Designing a minibinder against YqjI

The target is the transcriptional regulator YqjI from Bacillales.

Target sequence: MDKELMKGSIDLLLLSLLSQKKLYGYEITKILKEMSMGKYQISEGTLYSALKRLDKKEFITGHWKESESSRRKYYHVTENGQTELERKRECFYFLEKLVQKSAEQF

Starting binder: SNLTPAERRRFMRRIRRIRRRVLYIVAQGGDDDAFDNDFLIDRLDAKSQELADFIESVGVDEDEGMAAFWDALNEIADEAEAQ

No experiment stands behind these structures or binding outcomes; all are predictions.

In round 1, introducing I15V, V26G, Q28N and A52R improves predicted binding. Binder Ala52 has no lasting contact, whereas Arg52 forms a salt bridge with target Glu44. The other positions stay off the interface, so the charge pair is the likeliest cause, though it is not tested alone. This design becomes the parent, which each round starts from until something beats it.

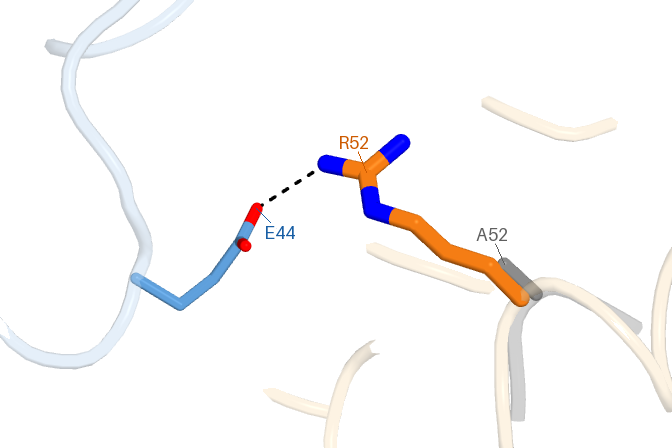
A52R beside target Glu44, with the old side chain gray, the new one orange and the target blue. Dashes in these pictures mark polar contacts in a single prediction; the discussion ignores those that don't recur across predictions.

For round 2, L23F and N74Y, the model gives greatly impaired binding. Binder Leu23 rests against target Tyr48, but Phe23 does not. Binder Asn74 lies against target Trp64 and Lys73 and hydrogen-bonds to Tyr75; the bulkier tyrosine touches more of the target but loses that bond.

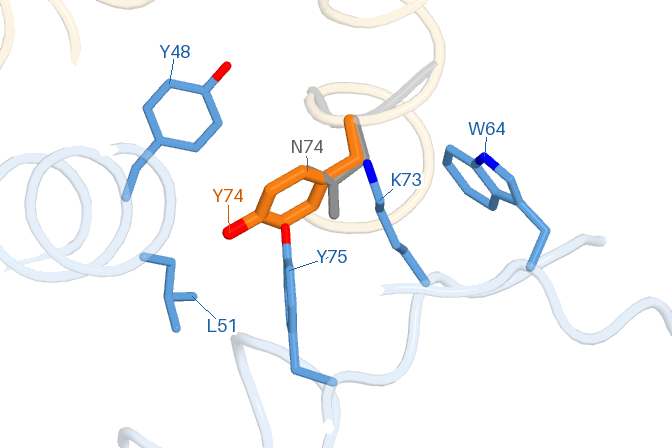
N74Y among target Tyr48, Trp64, Lys73 and Tyr75.

After Y24A, F35D, R52E and N74G in round 3, the binder likely binds far more loosely. It cannot be placed reliably on the target. Plausibly, binder Glu52 repels target Glu44, while glycine removes the hydrogen-bonding side chain at binder position 74.

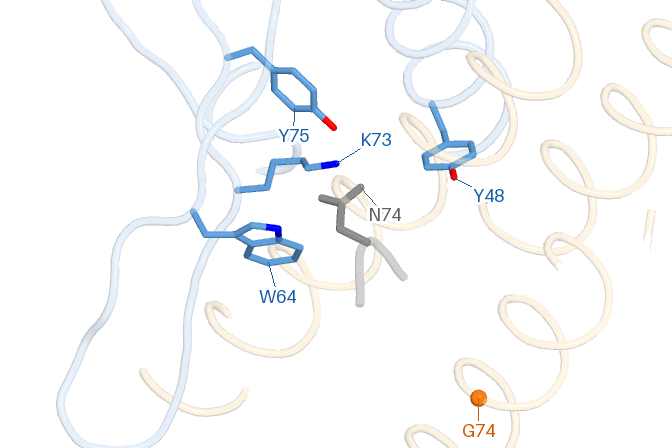
N74G laid onto the parent's pose, near target Trp64, Lys73 and Tyr75.

When you put D71G and N74A into the parent in round 4, predicted affinity falls. Binder Asp71 loses its salt bridge to target Arg72. Binder Ala74 still meets target Trp64 and Lys73 but cannot bond to Tyr75, so both changes remove a polar link.

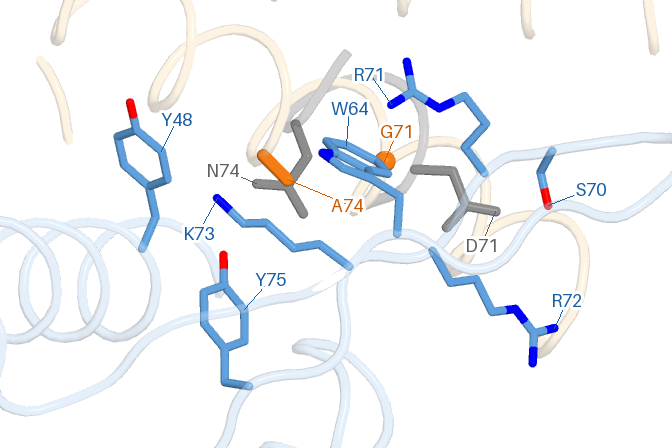
N74A and D71G with target Trp64, Arg72, Lys73 and Tyr75.

With F35Y and I41H in round 5, the binder is predicted to fall far short of the parent. Binder position 35 stays out of contact. His41, like the isoleucine, touches target Gly45, Thr46 and Ser49, and adds a hydrogen bond to Ser49. These contacts do not explain the loss.

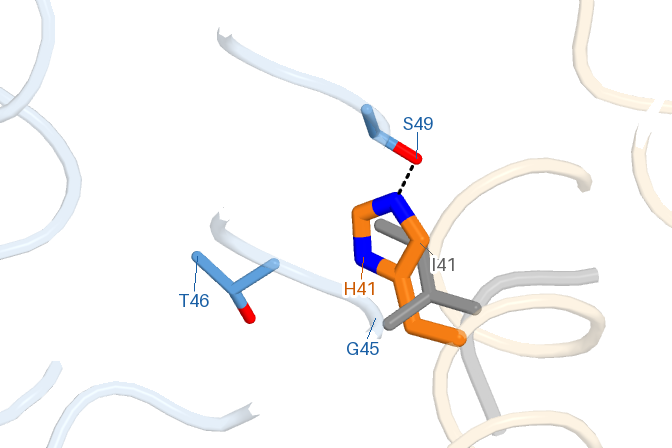
I41H against target Gly45, Thr46 and Ser49.

When F69H and E75D enter the parent in round 6, modelled binding declines sharply, leaving no dependable complex. In the parent, Phe69 leans on target Glu44, while Glu75 touches target Trp64 and pairs with Arg71. Aspartate keeps the charge but may lack the reach, and histidine is more polar than phenylalanine.

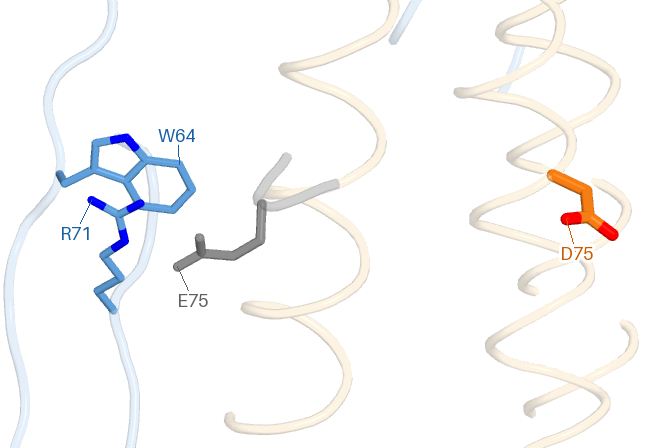
E75D laid onto the parent's pose, beside target Trp64 and Arg71.

Introduced in round 7, F35N and D63L severely impair predicted binding, and the binder's placement becomes uncertain. The parent's Asp63 hydrogen-bonds to target Tyr26 and forms a salt bridge with Lys30. A leucine side chain can do neither, which may contribute.

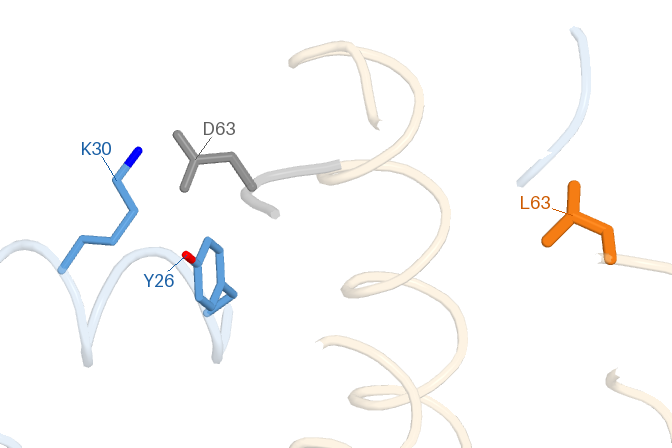
D63L laid onto the parent's pose, near target Tyr26 and Lys30.

For V15I and N74D in round 8, the model reports impaired binding. Binder position 15 remains off the interface, and Asp74 keeps the asparagine's contacts, including the bond to target Tyr75. That bond is thus no guarantee of success. Elsewhere, binder Asp63 loses its bridge to target Lys30 while binder Asp78 gains one to target Arg71, leaving the cause unclear.

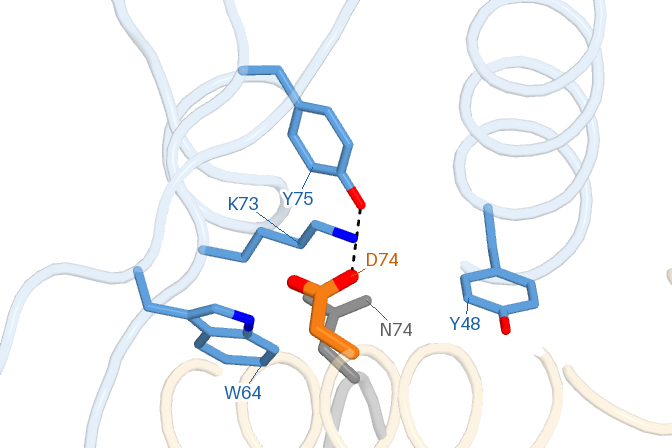
N74D with target Trp64, Lys73 and Tyr75.

After D45N, F69Y, E75R and D78N in round 9, the binder likely holds much more weakly, and no trustworthy structure emerges. The parent's Glu75 and Asp78 pair with target Arg71 and Lys73, so reversing one charge and neutralizing the other probably hurts. Binder Asp45's hydrogen bond to target Ser43 and Phe69's contact with target Glu44 may also suffer.

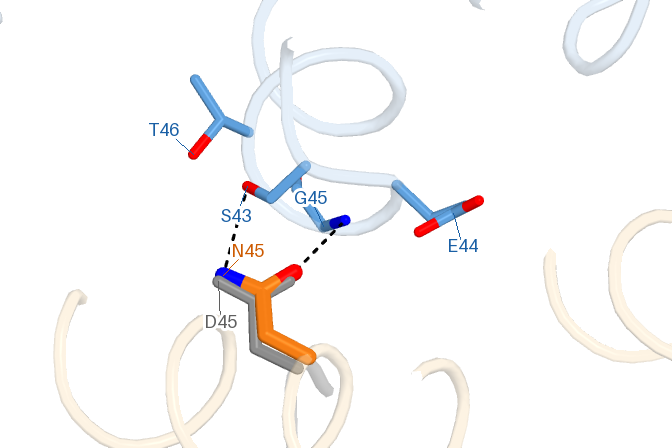
D45N near target Ser43, Glu44 and Gly45.

Put G30D, F35D, L44G and W70Y into the binder in round 10, and predicted affinity drops steeply as the pose shifts. Binder Trp70 spans target Gly25, Tyr26, Glu44, Leu47, Tyr48 and Leu51; the smaller tyrosine misses Tyr48 and Leu51. Binder Gly44 also gives up the leucine's packing against target Gly45 and Tyr48. Neither loop change makes steady contact, so lost hydrophobic packing is a reasonable explanation.

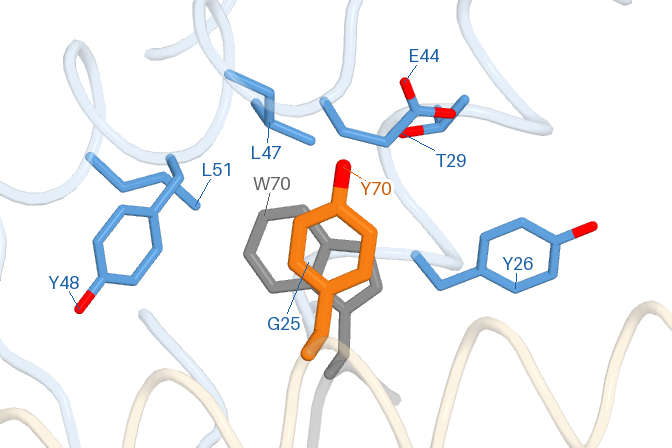
W70Y among target Tyr26, Leu47, Tyr48 and Leu51.

With A27E and D78M in round 11, the binder is expected to underperform the parent by far. Binder Ala27 only grazes target Lys56, and Glu27 has no stable partner. Binder Met78 touches target Trp64 and Arg71 but lacks the aspartate's hydrogen bond to Trp64 and bridge to Lys73, suggesting that packing cannot replace charge here.

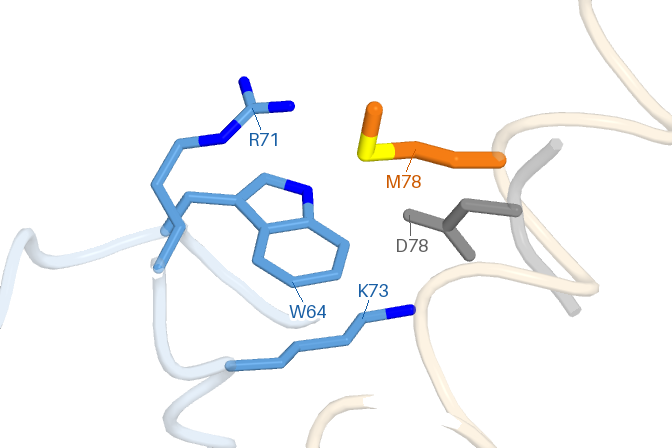
D78M beside target Trp64, Arg71 and Lys73.

When round 12 introduces G30E, I41N, W70T and N74W, computed binding declines greatly, with no reliable pose. Threonine is probably too small to cover the surface under binder Trp70, and tryptophan may crowd the site of binder Asn74. Binder Ile41 also trades its nonpolar side chain for an amide.

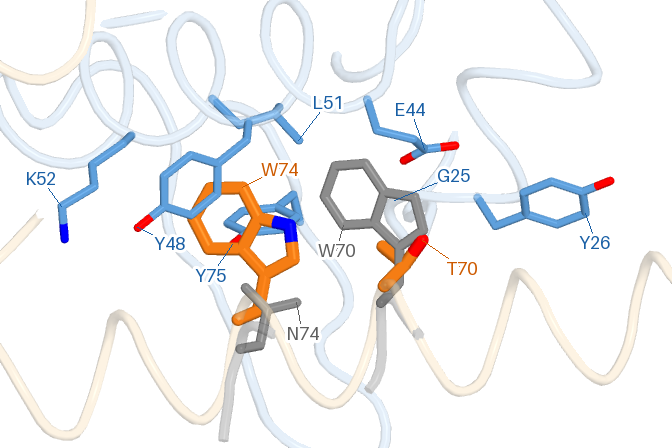
N74W and W70T with target Tyr26, Tyr48, Leu51 and Tyr75.

In round 13, L23N, F35V, I41T and A67Y strongly impair predicted binding. Binder Tyr67 settles against target Tyr24, Tyr26 and Arg72, which alanine only brushes. However, binder Asn23 loses target Tyr48, binder Thr41 loses target Thr46 while bonding to Ser49, and binder Asn74 loses its bond to target Tyr75. The new packing apparently cannot offset the losses.

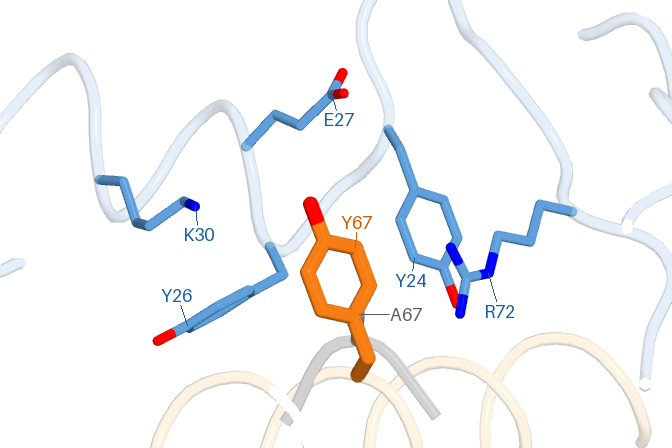
A67Y near target Tyr24, Tyr26 and Arg72.

For round 14, I41L, S48I, G65M and N74L, the model returns weaker binding. Binder Ile48 and Leu74 still touch target Glu44 and Tyr75, respectively, but cannot supply the old hydrogen bonds. Binder Leu41 no longer reaches target Thr46, and position 65 stays off the interface. The missing polar groups may matter, though none is tested alone.

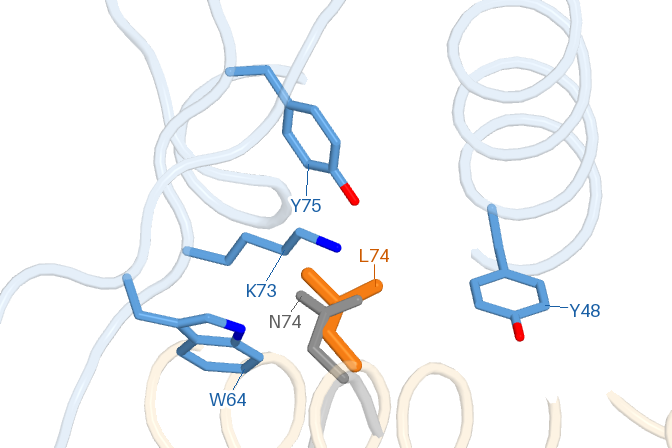
N74L among target Tyr48, Trp64, Lys73 and Tyr75.

After F35A, M66D, W70I and E75Q in round 15, binding is likely far looser, and the model finds no convincing arrangement. Binder Met66 lies against target Tyr26 and Glu44, where aspartate would face a like charge. Isoleucine lacks binder Trp70's broad ring, and glutamine cannot keep Glu75's salt bridge to target Arg71.

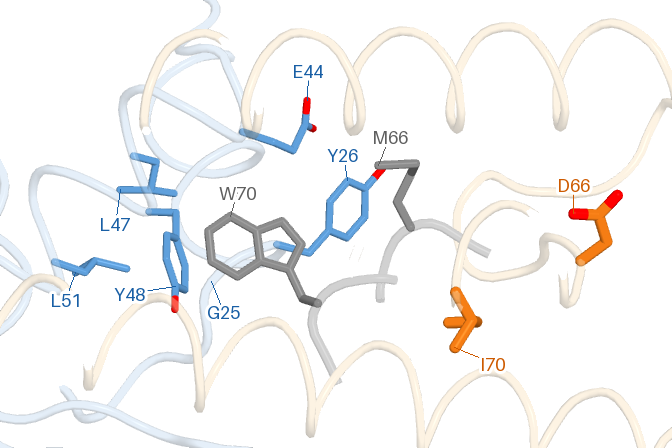
W70I and M66D laid onto the parent's pose, with target Tyr26, Glu44 and Tyr48.

When you put R19A and D38E into the binder in round 16, predicted affinity rises, making this the new parent. Neither new residue holds the target, and binder Asp38's bridge to target Lys7 disappears. The pose shifts, however: binder Ser48 gains contact with target Ser43 and a bond to Glu44's backbone, and binder Asp78 pairs with target Arg71, while binder Ile41 and Leu44 lose some packing. The benefit seems indirect and cannot be assigned to either change.

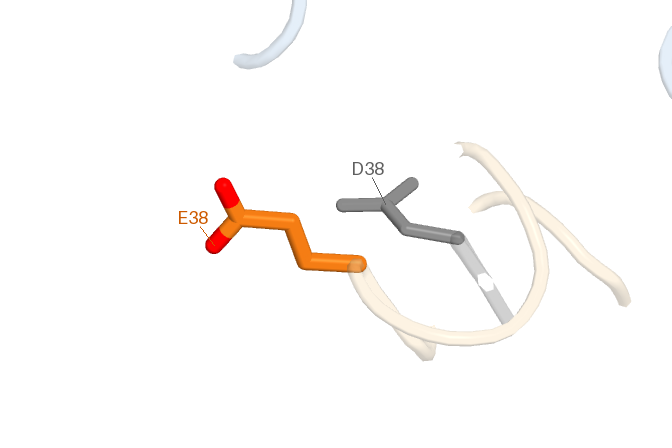
D38E, with the old binder laid onto the new pose.

With F35D, D42F, R52E and N74G in round 17, the binder is predicted to trail the parent badly. In this parent, Phe35 rests on target Lys7, Ile10 and Thr46, contacts that aspartate loses. Binder Glu52 puts a like charge beside target Glu44 in place of a salt bridge, and binder Gly74 scarcely reaches target Trp64 and Lys73. Binder position 42 makes no steady contact either way.

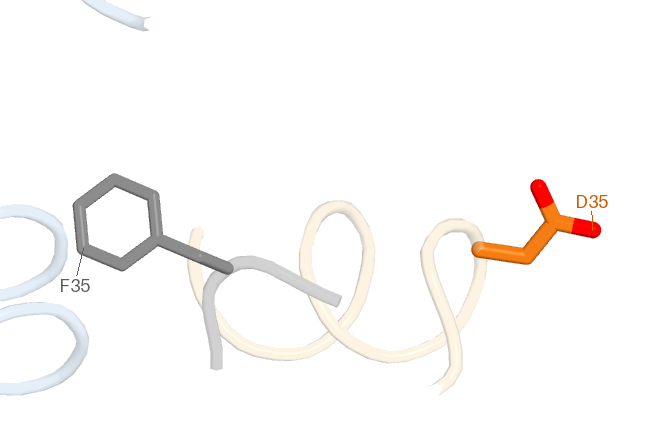
F35D, with the old binder laid onto the new pose.

The best design comes from round 16. It carries I15V, R19A, V26G, Q28N, D38E and A52R, and is predicted to bind far better than the start.

Final binder: SNLTPAERRRFMRRVRRIARRVLYIGANGGDDDAFDNEFLIDRLDAKSQELRDFIESVGVDEDEGMAAFWDALNEIADEAEAQ

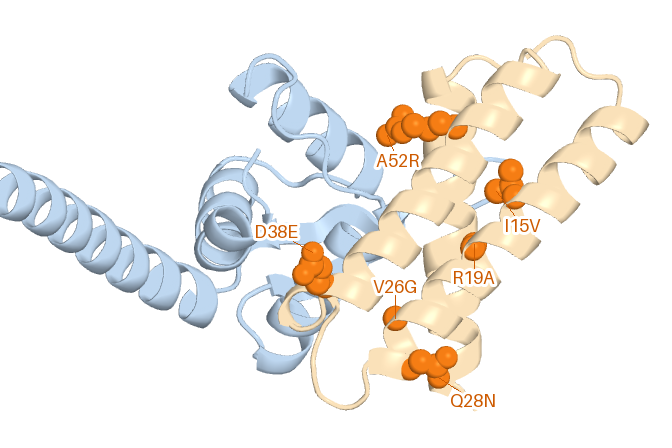
The final complex, with the target pale blue, the binder pale orange and side chains that differ from the start as orange spheres.

The predictions favor a binder with a broad aromatic side chain, Trp70, covering the target surface around Tyr26, Leu47, Tyr48 and Leu51. Binder Leu23, Leu44, Met66, Phe69 and Leu73 supply further nonpolar packing, as does loop residue Phe35 in the final pose. Target Glu44 is best met by a small hydrogen-bonding residue and a positive one, binder Ser48 and Arg52. Target Arg71 and Arg72 favor acids at binder positions 71, 75 and 78, while binder Asp45 and Asp63 bond to target Ser43 and Tyr26. At binder position 74, the neutral amide of asparagine is preferred, since every design replacing it fares worse.

The predictions argue against shrinking binder Trp70, placing acids at binder positions 52 or 66, stripping the acids that face the target's basic patch, or trading hydrogen bonds for bulk. Designs replacing binder Ile41 also lose, for no clear reason. Because every round combines changes, each preference for a single position remains an inference.